# Nanobody design against a bacterial HTH merR-type domain-containing protein

The target is a bacterial HTH merR-type domain-containing protein.

Target sequence: MKRYSIDTLIEILDVRPSFIKRLEQAEIILPMVQGKETFYTEYDIGMLLLAKDLKEMGINLAGIEVILEMRERMLTIRKEADDILYRLLKYIYENIKKDRRRWKTHER

Starting nanobody, numbered sequentially along the chain: EVQLVESGGGLVQPGGSLRLSCAASGVTGTPPIAGWFRQAPGKGREFVATHKYSGGNYRTNYADSVKGRFTISRDNAGNSVYLQMNSLRAEDTAVYYCLFIAKVYGSDELAAVYWGQGTQVTVSS

Backbone model:
């Protein structure tokens, strides 16, 4: 997993540290902490890029926070739906193979 | 699949010029960000320049150590990035890496960062 420092993000994205800090305070950006070192991932870069695009569209910071929070909630709902679908498919698969026999080792 | 191909490095005397090129293939649309970093032996990777498209315009940013000597640009499609290096100095000797940040449509990650393999620039008498 590629790690990026805050200085690298500022240089690449041309954003103020306060912009990043505001999104961290809103828990929209969750930097990783290892020891005393804080670093960011490609996911954080994507979120920051989206936030910057919204700002350039004229959306104020409060609105950006709402939009990004709503996005995160929608992704959580989708992930939960995917998990439910996976569990259902696993259940169907196990029941189609007939009751597992002690001596059979096919498909698990 | 995105691939980056860097070229243009080499050996040059102080005061000379080189032009680095980096071509991205497999990228959908114009990457919002392209740039260059460099790494001298035994040192960390250092920012050199970025080229950012936003709102139909572009902005460039340079490290203070190269400002006025280096110029970053892109082709019309935005999938190739160039670094024109003039008035080269010994301290510019490094491996230069290109960078693209692309938006990833239909993905939870939203963006991907692509790094080149690097091209050597050596400034020596």
């Amino acid at each position: 997993m590629k790690r990026y420092s805050i200085d690298t993000l500022i240089e690449i994205l041309d954003v103020r540290p306060s912009f990043i800090k505001r999104l961290e305070q809103a828990e929209i950006i969750l930097p990783m902490v290892q020891g005393k070192e804080t670093f960011y991932t490609e996911y954080d870069i994507g979120m920051l890029l989206l936030a910057k695009d919204l700002k350039e569209m004229g959306i104020n910071l409060a609105g950006i926070e709402v939009i990004l929070e709503m996005r995160e909630r929608m992704l959580t709902i989708r992930k939960e739906a995917d998990d439910i679908l996976y569990r259902l498919l696993k259940y169907i698969y196990e029941n189609i193979k007939k009751d597992r026999r002690r001596w059979k080792t096919h498909e698990r | 699949e995105v691939q980056l191909v860097e070229s243009g490095g080499g050996l040059v005397q102080p005061g000379g010029s080189l032009r680095l090129s980096c071509a991205a293939s497999g990228v959908t649309g114009t990457p919002p960000i392209a740039g260059w970093f460099r790494q001298a032996p035994g040192k960390g990777r250092e920012f050199v320049a970025t080229h950012k498209y936003s709102g139909g315009n572009y902005r460039t940013n340079y490290a203070d150590s190269v400002k006025g000597r280096f110029t970053i640009s892109r082709d019309n499609a935005g999938n190739s990035v160039y670094l024109q290096m003039n008035s080269l100095r010994a301290e510019d000797t490094a491996v230069y890496y290109c960078l693209f940040i692309a938006k990833v449509y239909g993905s939870d990650e939203l963006a991907a960062v692509y790094w080149g393999q690097g091209t050597q620039v050596t400034v020596s008498s």

All structures and binding effects described here are computed predictions, and none has been measured.

## CDR2 and CDR1 beside target I12

The first round makes T50S in CDR2, which is predicted to be harmless but no improvement. T50 rests against target I12, whereas serine, a methyl group smaller, only grazes target E11 and I12. Elsewhere, binder D108 reaches target L75, while binder I101 leaves target I12 and binder V113 loses its backbone hydrogen bond to target E42. The threonine methyl appears dispensable, and the starting sequence remains the working design.

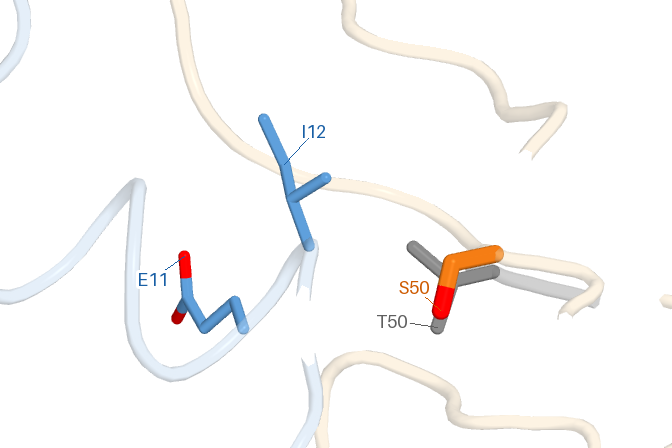
T50S is shown beside target E11 and I12, with the old side chain in gray, the new one in orange and target residues in blue. Here and below, any dashes link polar atoms that lie close in one sampled model; the text follows the consensus of the predictions, so the two can differ.

Round 2 introduces I33T in CDR1, and predicted affinity rises. Isoleucine makes nonpolar contact with target I12 and L13. Threonine keeps the I12 contact and adds a hydrogen bond to that residue's backbone. Binder K52 also moves away from the like charge of target K52, bonding to the backbone of target E11 and touching I12 and L13. The gain plausibly comes from a small side chain that both covers nonpolar surface and satisfies a backbone polar group. I33T enters the working design.

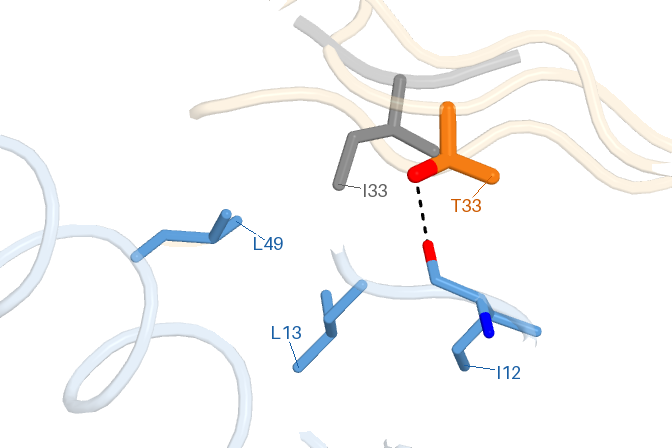
I33T is shown with target I12, L13 and L49.

## CDR3 and the surface around target D53 and I12

With Y105A in CDR3, round 3 yields a poorer predicted binder. The tyrosine hydrogen-bonds to target D53, while alanine has no lasting contact. Other parts of the loop shift too. The salt bridge from binder K103 to target D53 disappears, as do the backbone bonds from binder D108 to target R71 and from binder V113 to target E42. New contacts of binder L110 with target Y43 and binder V113 with target I45 apparently do not compensate. Y105 is retained.

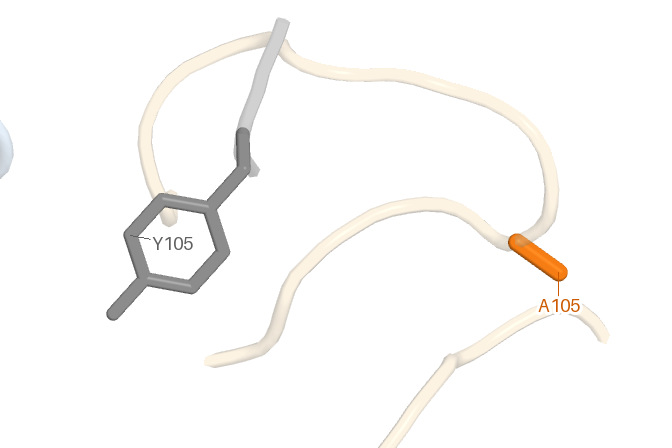
Y105A is shown with the old binder laid onto the new pose, and no target residue is close enough to be drawn.

Round 4 tries Y105F, which leaves predicted affinity about where it was. Phenylalanine also gives up the bond to target D53 and has no steady target contact, yet the loop's other interactions survive and binder E109 meets target Y43. Set beside alanine, this suggests that the ring matters more than the hydroxyl, perhaps because it supports the shape of CDR3. The working design keeps tyrosine.

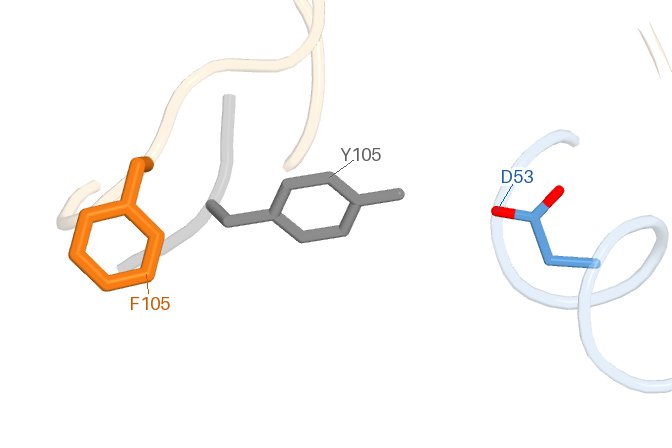
Y105F is shown near target D53.

Round 5 combines R59K in CDR2 with I101Y and D108Q in CDR3, and the set is predicted to be very harmful. In the working design, R59 forms a salt bridge with target D14, I101 lies against target I12 and I45, and D108 has a salt bridge with target R78 and a backbone bond to R71. The variant cannot be placed reliably on the target, so its contacts are unknown. It changes the reach of a positive charge, enlarges a nonpolar residue and removes a negative charge, and this round cannot separate those effects. None is carried forward.

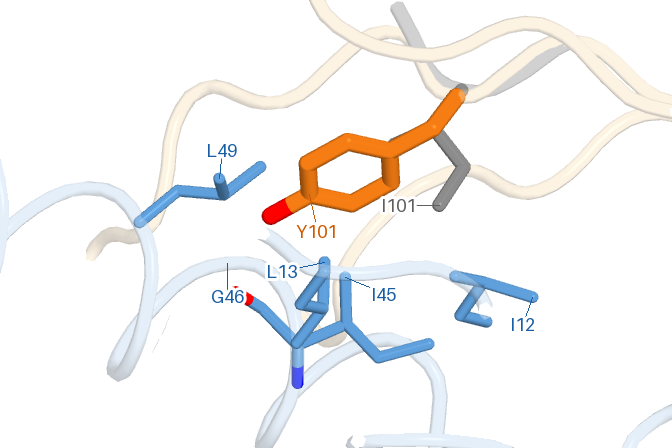
I101Y is shown among target I12, L13, I45, G46 and L49, with the variant laid onto the earlier design's pose.

T33F, in round 6, is predicted to bind more weakly. Phenylalanine still touches target I12 but cannot make threonine's hydrogen bond to its backbone. Binder K52 loses its hold on target L13, and binder P32 leaves target L49, although binder Y105 and S107 find new contacts around target L49, L50 and R71. Both isoleucine and phenylalanine thus fare worse than threonine, consistent with a site that rewards a small hydrogen-bonding group. T33 stays.

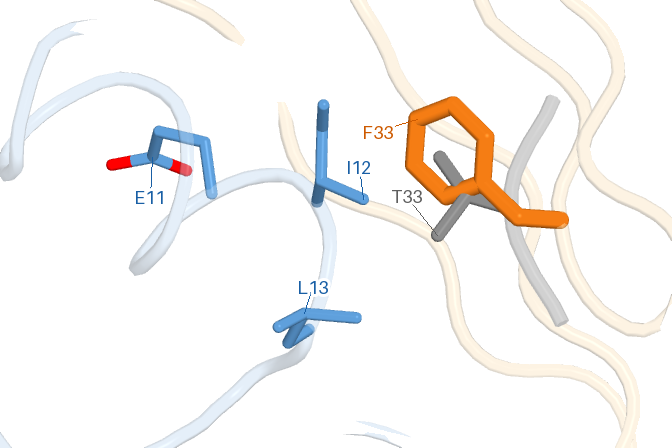
T33F is shown beside target E11, I12 and L13.

## CDR3 along the helix bearing target G46

In round 7, L110R is predicted to destabilize the complex severely. L110 lies against target G46, M47, L50 and R71. Because glycine has no side chain, G46 leaves room on the helix for a nonpolar group such as leucine. No dependable binding mode emerges for the variant. Arginine probably suits the site poorly, being longer and bringing a positive charge into nonpolar surroundings next to target R71. The mutation is discarded.

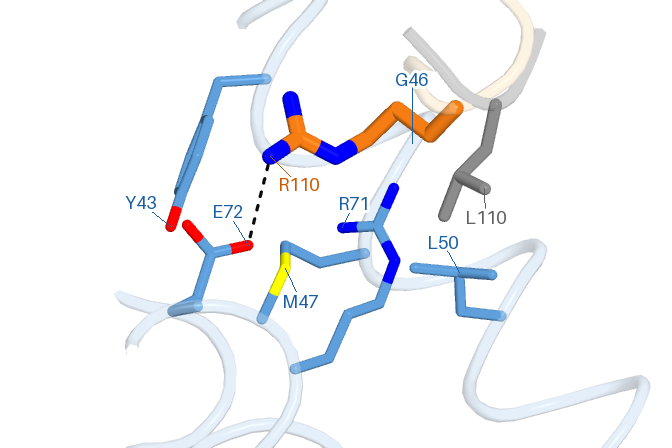
L110R is shown with target Y43, G46, M47, L50, R71 and E72.

Round 8 brings together R59L, L110Y and A111V, and predicted affinity falls sharply. The model again leaves the binder's position uncertain. Leucine at 59 cannot form the salt bridge to target D14, and tyrosine is bulkier than the leucine beside target G46. Valine enlarges A111, which only brushes target E42, I45, G46 and L49. Lost charge pairing or crowding against the helix could each contribute, and the working design is unchanged.

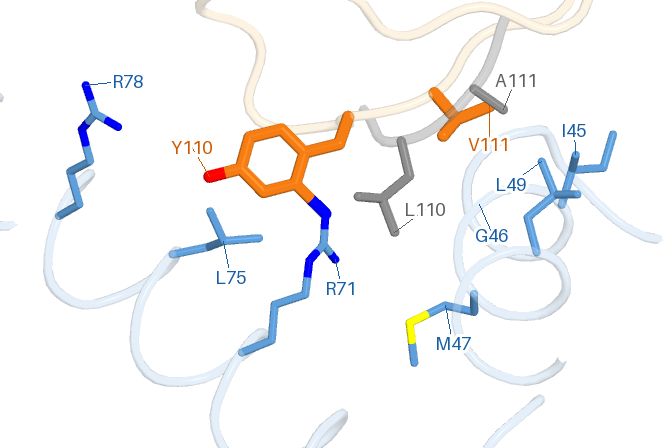
L110Y and A111V are shown near target I45, G46, M47, L49, R71, L75 and R78.

The combination of I101W, L110E and A111N in round 9 is a far poorer predicted binder, with no trustworthy placement on the target. All three positions face the helix around target I45 and G46. Tryptophan adds considerable bulk, while glutamate and asparagine bring charged or polar groups to a largely nonpolar surface. Each is a plausible liability, but none can be singled out, and the set is dropped.

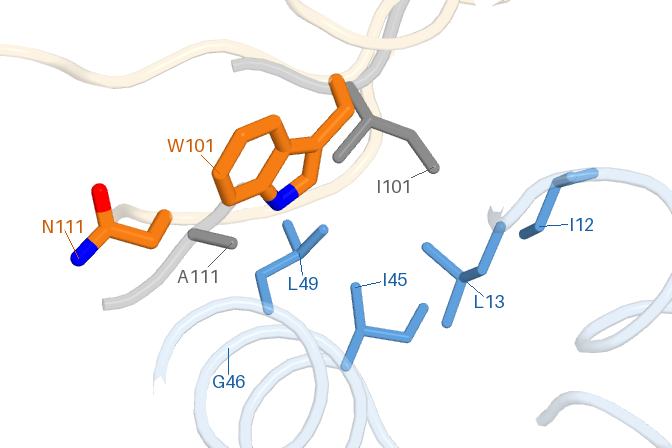
I101W and A111N are shown near target I12, L13, I45, G46 and L49, with the variant laid onto the earlier design's pose.

Round 10 tests I101Y alone, and it is predicted to bind much more weakly. The isoleucine sits between target I12 and I45, and with tyrosine the model settles on no reliable complex. The space is probably too narrow for an aromatic ring. This mutation would be enough to account for round 5, which therefore says little about R59K or D108Q. The working design keeps I101.

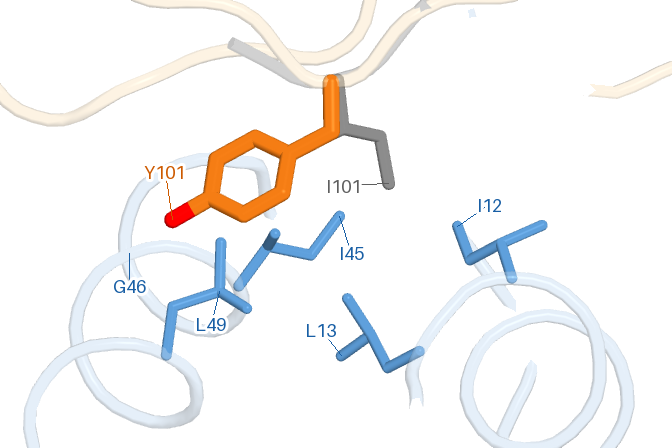
I101Y, made on its own, is shown among target I12, L13, I45, G46 and L49, with the variant laid onto the earlier design's pose.

## CDR2 near target K52 and E56, and CDR3 near I45

S54K, the CDR2 mutation of round 11, is predicted to be strongly harmful. Serine hydrogen-bonds to target K52 and E56, and the lysine variant has no well-defined position on the target. Although lysine might in principle pair with target E56 or D14, its length and the nearby positive charge of target K52 may outweigh that opportunity. S54 remains.

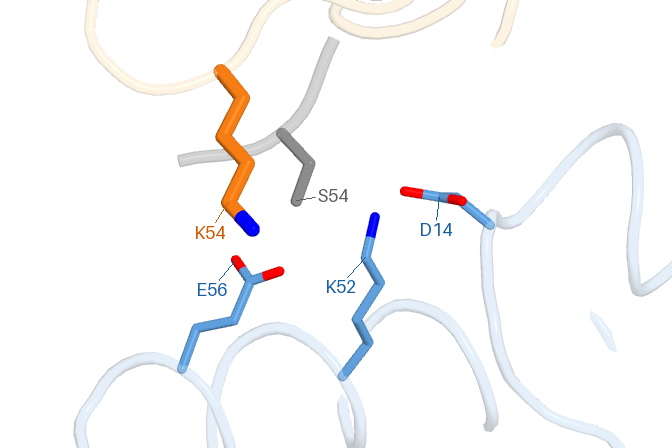
S54K is shown with target D14, K52 and E56.

Round 12 makes I101V, which is predicted to stabilize the complex. Valine keeps the contact with target I12 and gives up the one with I45. Binder E109 gains a contact with target Y43, while binder L110 loses target M47 and binder V113 no longer rests against target E42. These contacts do not explain the gain by themselves. Together with I101Y, however, the result suggests a tight space in which a smaller branched side chain fits more comfortably. I101V joins I33T in the working design.

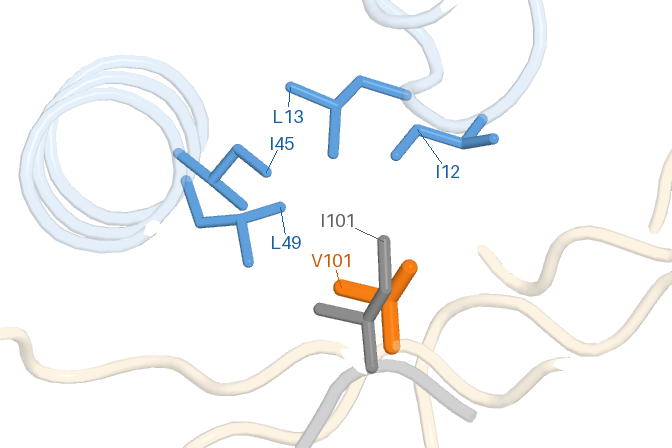
I101V is shown with target I12, L13, I45 and L49.

For S54D in round 13, predicted affinity is essentially unchanged. Aspartate loses serine's hydrogen bond to target E56 and sits near the like charge of target D14. The contacts do not show why this costs so little, though a short side chain and the nearby positive target K52 may help. Position 54 seems to tolerate a small acid far better than a long base. Serine is kept.

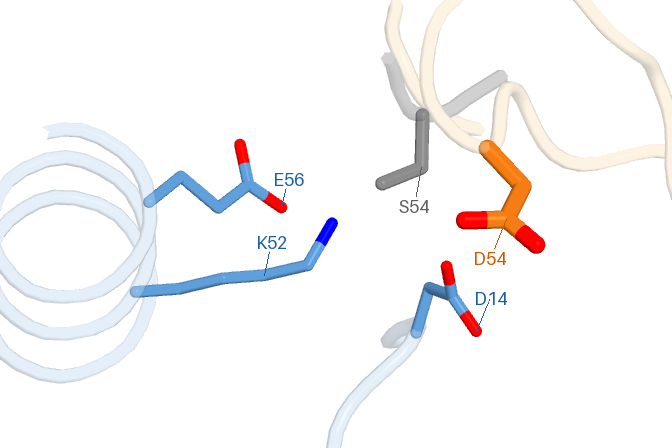
S54D is shown with target D14, K52 and E56.

Round 14 pairs K52I and G55L in CDR2 with E109Q in CDR3, producing a better predicted binder. Binder K52 bonds to the backbone of target I10, E11 and L13 and touches I12, L13 and D14, whereas isoleucine keeps only the D14 contact. Leucine at 55 lies against target E56, which glycine scarcely reaches. Glutamine at 109 exchanges a contact with target Y43 for a hydrogen bond to E42, an acid that glutamate would tend to repel. Added surface and the removal of charges may outweigh the lost backbone bonds, but the credit cannot be divided. All three mutations are carried forward.

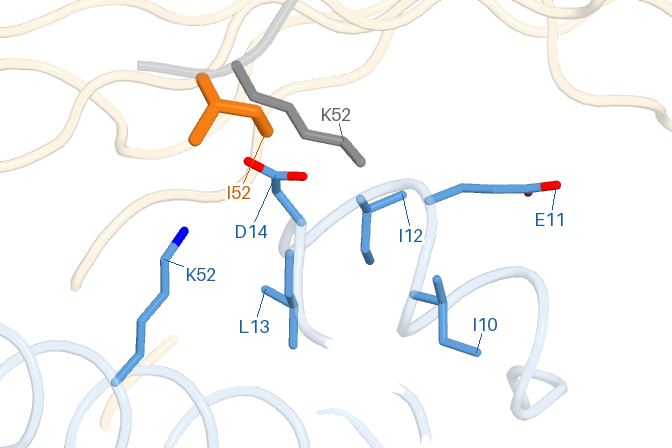
Binder K52I is shown with target I10, E11, I12, L13, D14 and K52.

## Contacts with target L49, Y4 and D14

P32V in CDR1, tested in round 15, is predicted to be harmless, with no clear gain. Valine touches target L49 just as proline does. Binder I52 gains target I12 and L13, and binder Y105 bonds to the L49 backbone, while binder V101 loses target I12 and binder Q109 loses its bond to target E42. Either compact nonpolar residue appears adequate, and proline stays.

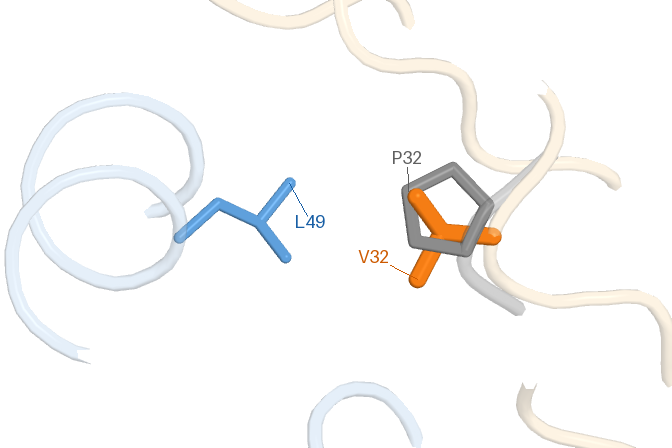
P32V is shown against target L49.

In round 16, V113D in CDR3 is predicted to destabilize the complex greatly. Valine rests on target Y4 and makes backbone bonds to target K2 and E42. Aspartate keeps these interactions and adds a salt bridge to K2 and a hydrogen bond to Y4, but it also presses a negative charge against target E42. Elsewhere, binder V101 loses target I12 and binder I52 gains L13. Repulsion and the cost of stripping water from a carboxylate probably exceed the value of the new bonds, so a richer set of contacts need not mean a better design. V113 is retained.

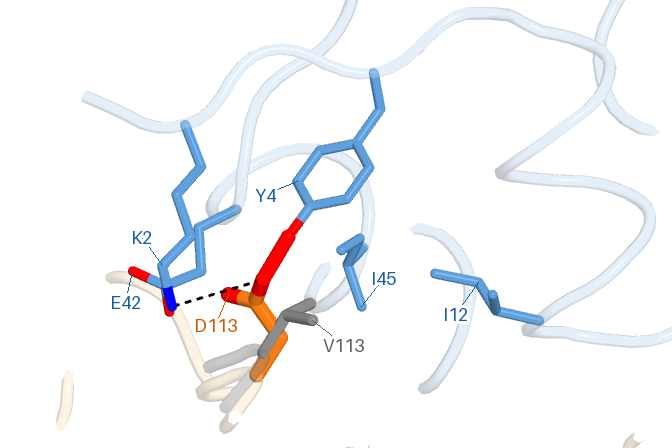
V113D is shown with target K2, Y4, I12, E42 and I45.

Round 17 makes I52L, and the variant is predicted to bind about as tightly as the working design. Leucine keeps the contact with target D14 and adds L13, while binder D108 reaches target L75. The branching of this side chain seems to matter little, and isoleucine is kept.

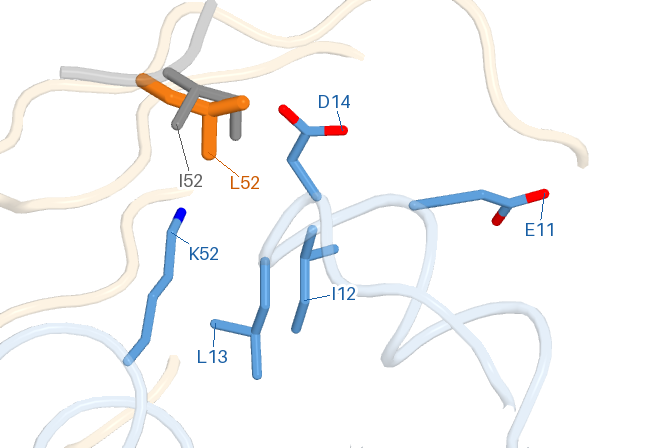
Binder I52L is shown with target E11, I12, L13, D14 and K52.

## The interface as a whole

The best design is the one from round 14, carrying I33T, K52I, G55L, I101V and E109Q. It is a far better predicted binder than the starting nanobody, and its interface is modelled with confidence.

Final sequence: EVQLVESGGGLVQPGGSLRLSCAASGVTGTPPTAGWFRQAPGKGREFVATHIYSLGNYRTNYADSVKGRFTISRDNAGNSVYLQMNSLRAEDTAVYYCLFVAKVYGSDQLAAVYWGQGTQVTVSS

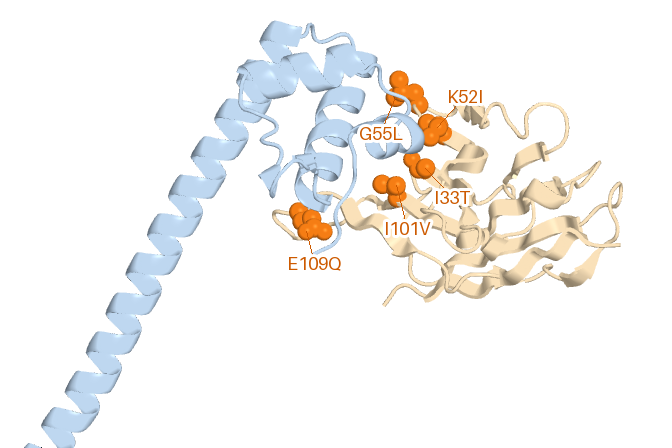
The final complex is shown with the target in pale blue, the binder in pale orange and the side chains that differ from the start as orange spheres.

The predictions favor a binder that surrounds target I12 and lays compact nonpolar side chains along the helix from target I45 to L50. Binder T33, F37, L99 and V101 gather around I12, with small residues preferred at the two of these positions that were varied: a hydrogen-bonding threonine at 33 and valine at 101. Binder L110 covers target G46 and L50, with A111 beside I45, while V113 and W115 hold target Y4. An aromatic ring at binder position 105 is favored even without its hydroxyl.

Polar contacts surround this core. Binder R59, K103 and D108 pair with target D14, D53 and R78, respectively, although none of these binder residues was mutated alone. In CDR2, the predictions accept a short side chain at 54 and either isoleucine or leucine at 52. The benefit of I52, L55 and Q109 is predicted only as a group.

The predictions disfavor aromatic bulk at binder positions 33 and 101, alanine at 105, long positive side chains at 54 and 110, and a negative charge at 113 beside target E42.